Engineer: This site on thioredoxin mixes greasy side chains with polar and charged ones across strands and helices. How does a nanobody cover the former without stranding the latter?

The target is: MSTHEITLENFGATVEQDGIVLLDFWAGWCGPCRQFAPVFDKAAQAHPDITFGKIDTEAQQQLAGSLGIRSIPTLMAFRDGVLVFNQPGALPAAQFEQLIDAVEGLDMDEVRAEIAKSESDQASS

The starting nanobody is: QVKLQESGGGLVQPGESLTLSCAVSVRRSTLLFMGWYRQAPGKQREMVASILGKKVIAYLDSVKGRFTVSRDNTKNTVKLQMNSLKPEDTAIYYCNALDYKGGGPENYWGQGTQVTVSS

Here is the predicted structure of the unmutated complex.
Amino acid sequence: MSTHEITLENFGATVEQDGIVLLDFWAGWCGPCRQFAPVFDKAAQAHPDITFGKIDTEAQQQLAGSLGIRSIPTLMAFRDGVLVFNQPGALPAAQFEQLIDAVEGLDMDEVRAEIAKSESDQASS
Amino acid sequence: QVKLQESGGGLVQPGESLTLSCAVSVRRSTLLFMGWYRQAPGKQREMVASILGKKVIAYLDSVKGRFTVSRDNTKNTVKLQMNSLKPEDTAIYYCNALDYKGGGPENYWGQGTQVTVSS
Repeated sequence: MSTHEITLENFGATVEQDGIVLLDFWAGWCGPCRQFAPVFDKAAQAHPDITFGKIDTEAQQQLAGSLGIRSIPTLMAFRDGVLVFNQPGALPAAQFEQLIDAVEGLDMDEVRAEIAKSESDQASS
Repeated sequence: QVKLQESGGGLVQPGESLTLSCAVSVRRSTLLFMGWYRQAPGKQREMVASILGKKVIAYLDSVKGRFTVSRDNTKNTVKLQMNSLKPEDTAIYYCNALDYKGGGPENYWGQGTQVTVSS
């Protein structure tokens, strides 16, 4: 299927896989979330090589809380297990496709190298 | 510990220009996402312009062609050039960045800078 239900139990395995994972944090009471859902679903159909996951924040309160979700909709992107996008708000379809393109264009060797430097700096404090 | 400092806001007349600047307190090339948001009184905060890595990924439709976002990684700054300003651009403008700081990724927000375009 095009999109996957994400829970506390499957979150880790989902985001740690190679490739791109996009997550939509939503709730049934959230009007803007309902407006974004068809944009997210359509992108999932257009990008079968990307994992699209939905997190129902009412059903997954512990997961959403541990991830620091303070408002919905919130959109996250992981690439090769690295969180590279985490922003509140929905994107119109054209902007969502530009986000996907930008995530695909990241130099992950550079990203990982910078994270390693950041971790080394933190450890010395 | 990462802090974002916006500057460049002010009061202008319609048709004038402003340049907003966002300085990041940590000199690193690890800032993956940086963006500008705005919030007018009584409205929800909306993304105005953003960059992920080296690519501009978004402009709000109402600012396309008038606003340009750019990033100078050597100075750890993101700028928003705002041309042909209109009264509807009046808002507090916020800088946002995603950064890794030892304990995992976190979003950082500036305090905001007021832009007022007289009507």

Analyst: Structures and binding effects here are computed estimates, untested by experiment. Numbering is sequential along each chain, not by an antibody scheme. Each candidate changes the parent, the best binder so far.

Engineer: Are glutamine in place of Ile57 and tryptophan in place of Pro105 harmful or helpful?

Analyst: Very harmful, the predictions say. In the parent, CDR2's Ile57 rests on target Gln98 and Leu99, and CDR3's Pro105 on target Leu83. The candidate has no reliable pose, and either change could be responsible.

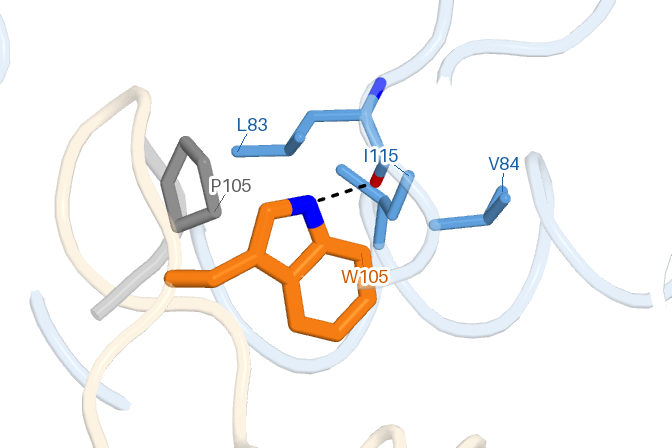
Tryptophan in place of Pro105 near target Leu83, Val84 and Ile115, with the old side chain gray, the new orange and target residues blue. These views use one predicted model apiece and draw its polar contacts as dashes; the text goes by what most predictions agree on, which may be fewer bonds.

Engineer: With isoleucine in place of Leu52 and tyrosine in place of Asn107, how does binding compare?

Analyst: It is predicted to be far worse, with no trustworthy pose. CDR2's Leu52 covers target Ala102 and Val103, while CDR3's Asn107 hydrogen-bonds to target Gln87 and the Asn86 backbone. Earlier branching or the lost amide might disturb these.

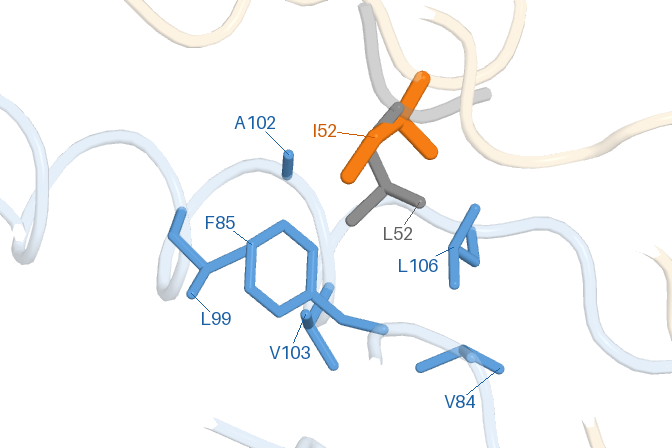
Isoleucine in place of Leu52, overlaid on the parent's pose near target Ala102, Val103 and Leu106.

Engineer: Do lysine in place of Tyr100 and leucine in place of Asn107 improve binding?

Analyst: No, modeled binding drops sharply, and the pose is uncertain. CDR3's Tyr100 lies against target Val82 and Ile115 and hydrogen-bonds to the target's Leu83 backbone. Lysine lacks its ring, and leucine cannot make Asn107's side-chain hydrogen bonds. Both may matter.

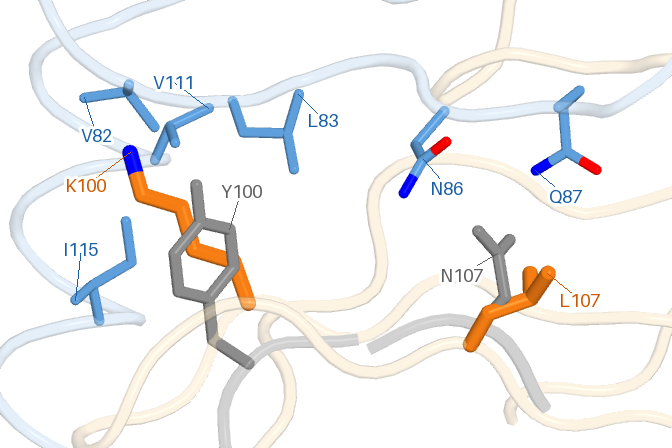
Lysine in place of Tyr100 and leucine in place of Asn107, overlaid on the parent's pose near target Leu83, Asn86 and Gln87.

Engineer: Would you expect asparagine in place of Ser29 and phenylalanine in place of Leu32 to loosen the hold?

Analyst: No, the predicted hold is about unchanged. In CDR1, Asn29 still touches target Glu114 but loses serine's hydrogen bond. Phe32 keeps target Val111 and trades Val84 for Ile115. The parent stays.

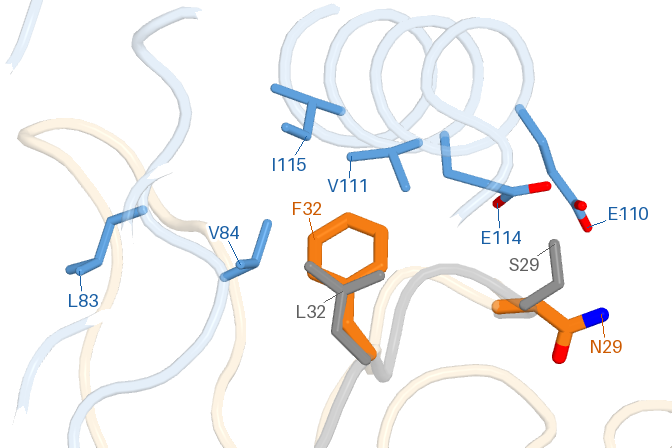
Asparagine in place of Ser29 and phenylalanine in place of Leu32 near target Val84, Val111, Glu114 and Ile115.

Engineer: Claim: tryptophan in place of Phe33 with glutamine in place of Asn107 makes a better binder. Agree?

Analyst: Disagree; it is predicted to bind far worse, without a credible pose. CDR1's Phe33 sits against target Phe85 and Gln87, and Asn107 also meets Gln87. Both replacements are larger, so crowding is plausible.

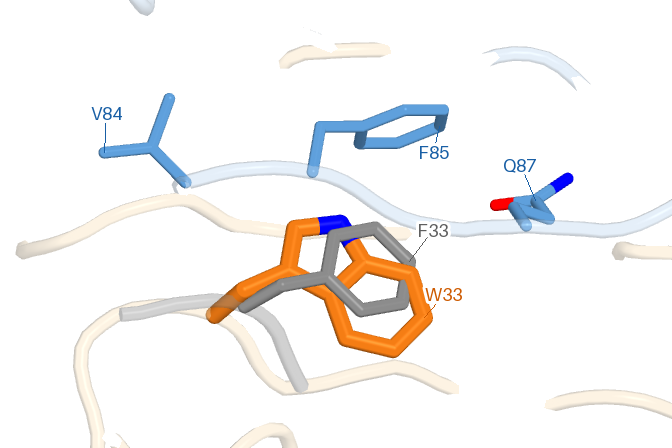
Tryptophan in place of Phe33 near target Val84, Phe85 and Gln87.

Engineer: Is glutamine in place of Ile57, alone, harmful or helpful?

Analyst: Very harmful in the model, and again no dependable pose emerges. This change suffices by itself, perhaps because a flexible amide fits poorly where isoleucine meets target Leu99. Tryptophan at binder position 105 therefore remains unjudged.

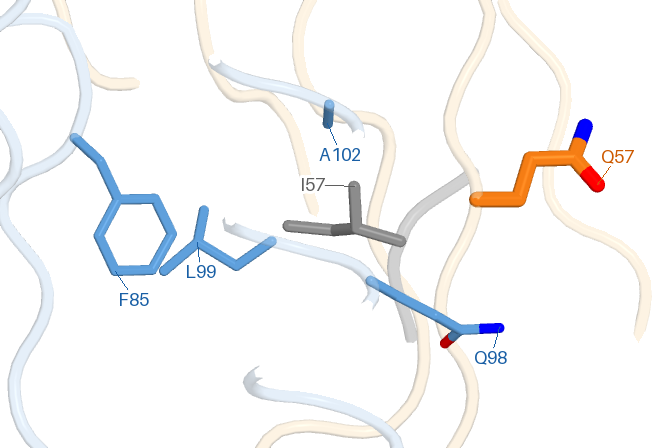
Glutamine in place of Ile57, overlaid on the parent's pose near target Gln98, Leu99 and Ala102.

Engineer: How does binding compare with arginine in place of Ser29 and isoleucine in place of Leu52?

Analyst: It is computed to be much weaker, with the pose unresolved. Arginine could in principle pair with target Glu114, serine's partner. Both candidates carrying Ile52 fare badly, which casts suspicion on it without isolating it.

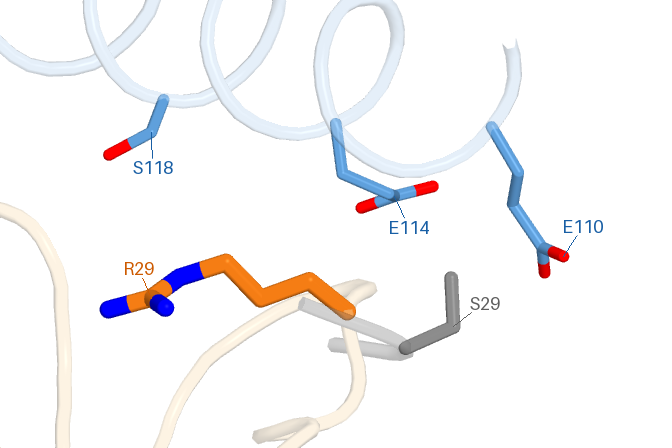
Arginine in place of Ser29, overlaid on the parent's pose near target Glu110, Glu114 and Ser118.

Engineer: Do isoleucine in place of Ala58 and leucine in place of Pro105 improve binding?

Analyst: Yes, predicted binding rises, and this becomes the parent. Where proline touches only target Leu83, Leu105 spans Leu83, Val84 and Phe85. Its backbone also hydrogen-bonds to target Asn86, which may reflect the freedom gained without proline's ring. CDR2's position 58 trades contact with target Gln95 for a backbone hydrogen bond to Gln98. The credit cannot be divided.

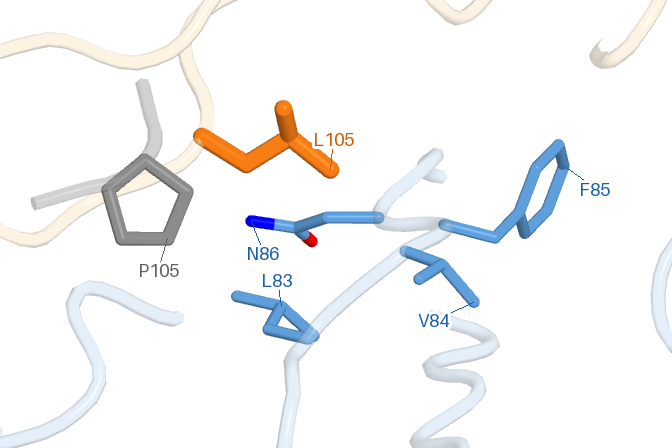
Leucine in place of Pro105 along target Leu83, Val84, Phe85 and Asn86.

Engineer: Would you expect glutamine in place of Leu105 to loosen the hold?

Analyst: Yes, it loosens greatly in the prediction. Glutamine keeps only target Leu83, losing Val84, Phe85 and the bond to Asn86. Since the two side chains are similar in size, this stretch of strand seems to want a nonpolar partner.

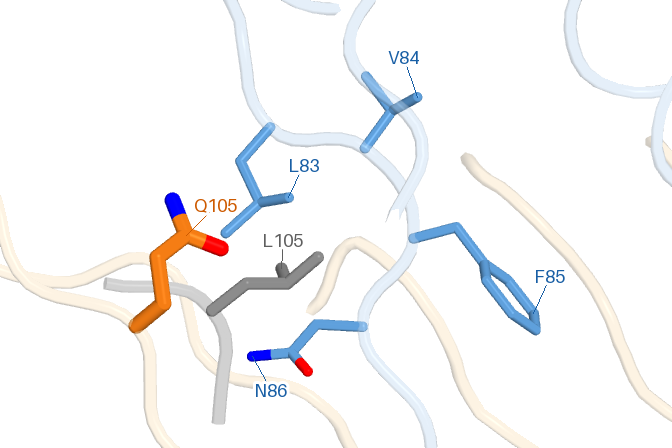
Glutamine in place of Leu105 beside target Leu83, Val84, Phe85 and Asn86.

Engineer: Claim: serine in place of Thr30 with leucine in place of Phe33 beats the parent. Agree?

Analyst: Agree, it is predicted to bind better, and both changes carry forward. In CDR1, threonine only grazes target Glu114, whereas Ser30 hydrogen-bonds to it. Leu33 keeps the contact with target Phe85, which framework Met47 now also reaches. Either change could supply the gain.

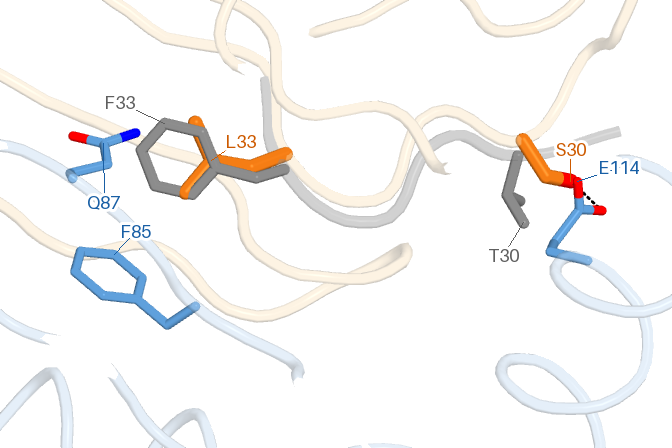
Serine in place of Thr30 and leucine in place of Phe33 near target Phe85, Gln87 and Glu114.

Engineer: Is leucine in place of Ile57 harmful or helpful?

Analyst: Very harmful, by the predictions. Ile57 now only brushes target Gln98, while leucine reaches Phe85, Leu99 and Ala102. But the pose shifts, pulling binder Leu32 off target Val84 and binder Met47 off target Gln95. With glutamine also unfavorable, isoleucine's shape may help seat the binder.

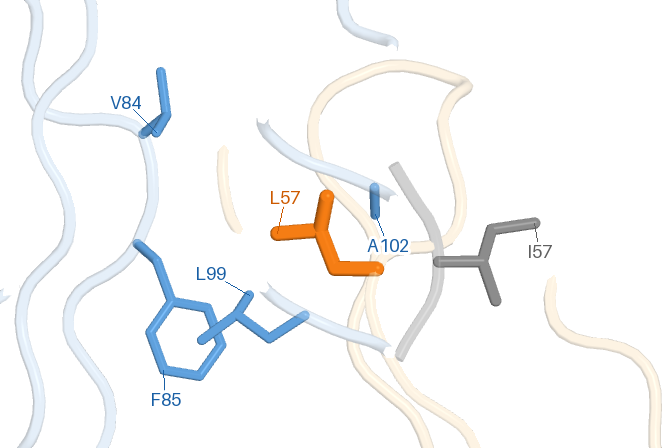
Leucine in place of Ile57 near target Phe85, Leu99 and Ala102, with the parent overlaid on the new pose.

Engineer: With phenylalanine in place of Leu32, alone, how does binding compare?

Analyst: Modeled binding is worse. The ring keeps target Val84 and adds Leu106 and Val111, but binder Leu52 loses target Val103, and binder Lys54 switches its salt bridge from target Glu110 to Glu114. The bulk may displace neighbors in this parent, though it was tolerated earlier alongside Asn29.

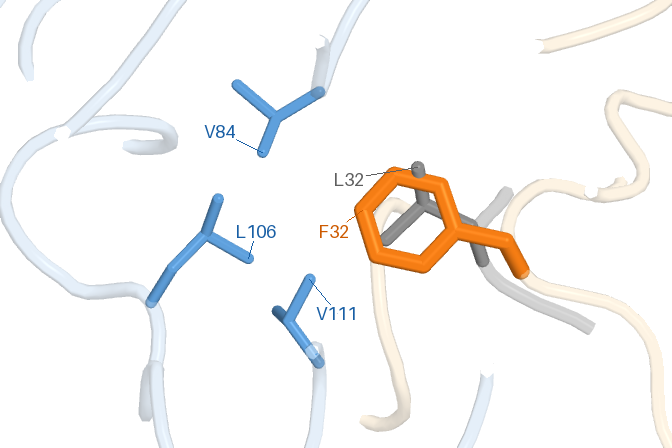
Phenylalanine in place of Leu32 among target Val84, Leu106 and Val111.

Engineer: Do threonine in place of Asn96 and valine in place of Leu105 improve binding?

Analyst: No, predicted binding falls steeply. CDR3's Asn96 hydrogen-bonds to target Gln87, which threonine hardly reaches. Val105 retains target Leu83 but loses Val84 and Phe85. Both replacements may simply be too short.

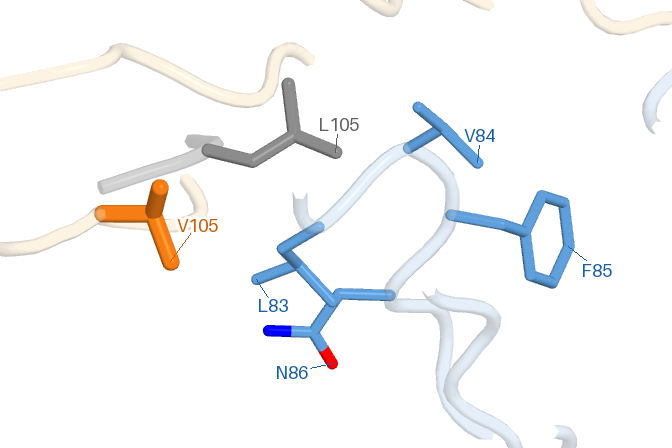
Valine in place of Leu105 beside target Leu83, Val84 and Phe85.

Engineer: Would you expect isoleucine in place of Leu32 and valine in place of Leu33 to loosen the hold?

Analyst: Yes, the computed hold is far looser. Position 32 moves from target Val84 to Val111, position 33 loses target Phe85, and binder Leu52 leaves target Ala102, Val103 and Leu106. Branching next to the backbone may suit this loop poorly.

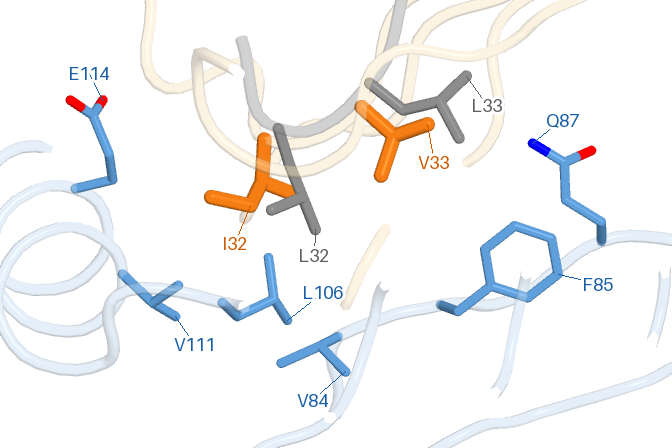
Isoleucine in place of Leu32 and valine in place of Leu33 near target Val84, Phe85 and Val111.

Engineer: Claim: asparagine in place of Val56 makes a better binder. Agree?

Analyst: Agree, it is predicted to bind far better and is kept. This CDR2 residue still touches target Ala102 and adds Gly105. An amide might suit a partly exposed spot, but that small extra contact hardly explains so large a gain.

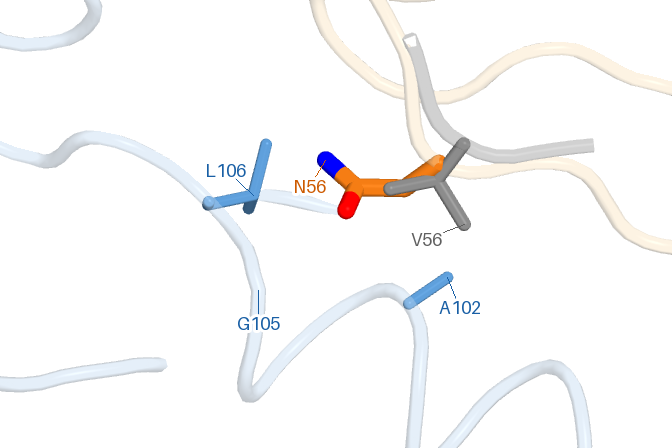
Asparagine in place of Val56 near target Ala102, Gly105 and Leu106.

Engineer: Which design is best overall?

Analyst: That one, predicted to bind far better than the start. It carries Ser30, Leu33, Asn56, Ile58 and Leu105: QVKLQESGGGLVQPGESLTLSCAVSVRRSSLLLMGWYRQAPGKQREMVASILGKKNIIYLDSVKGRFTVSRDNTKNTVKLQMNSLKPEDTAIYYCNALDYKGGGLENYWGQGTQVTVSS

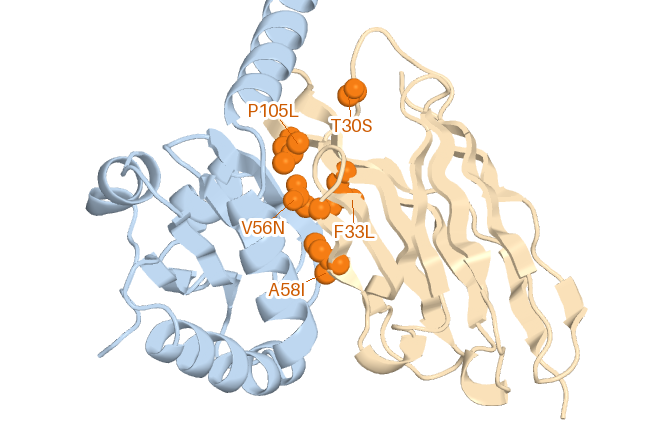
The final complex, with the target pale blue, the binder pale orange and side chains differing from the start as orange spheres.

Engineer: What does this target want from a binder?

Analyst: The predictions favor nonpolar cover for its Leu83, Val84 and Phe85, from binder leucines 32, 33 and 105. Binder Leu52 and Ile58 cover the helix around target Ala102, with asparagine preferred at 56 and isoleucine at 57. Binder Asn96 and Asn107 offer amides to target Gln87, Tyr100 lays a ring against target Val111 and Ile115, and Arg28 and Lys54 pair with target Asp121 and Glu110.

The clearest changes to avoid are glutamine or leucine at binder position 57, glutamine at 105 and, less severely, phenylalanine at 32. Shortening the leucines or replacing Leu52, Asn96, Tyr100 or Asn107 also looks risky, though that evidence comes only from paired changes.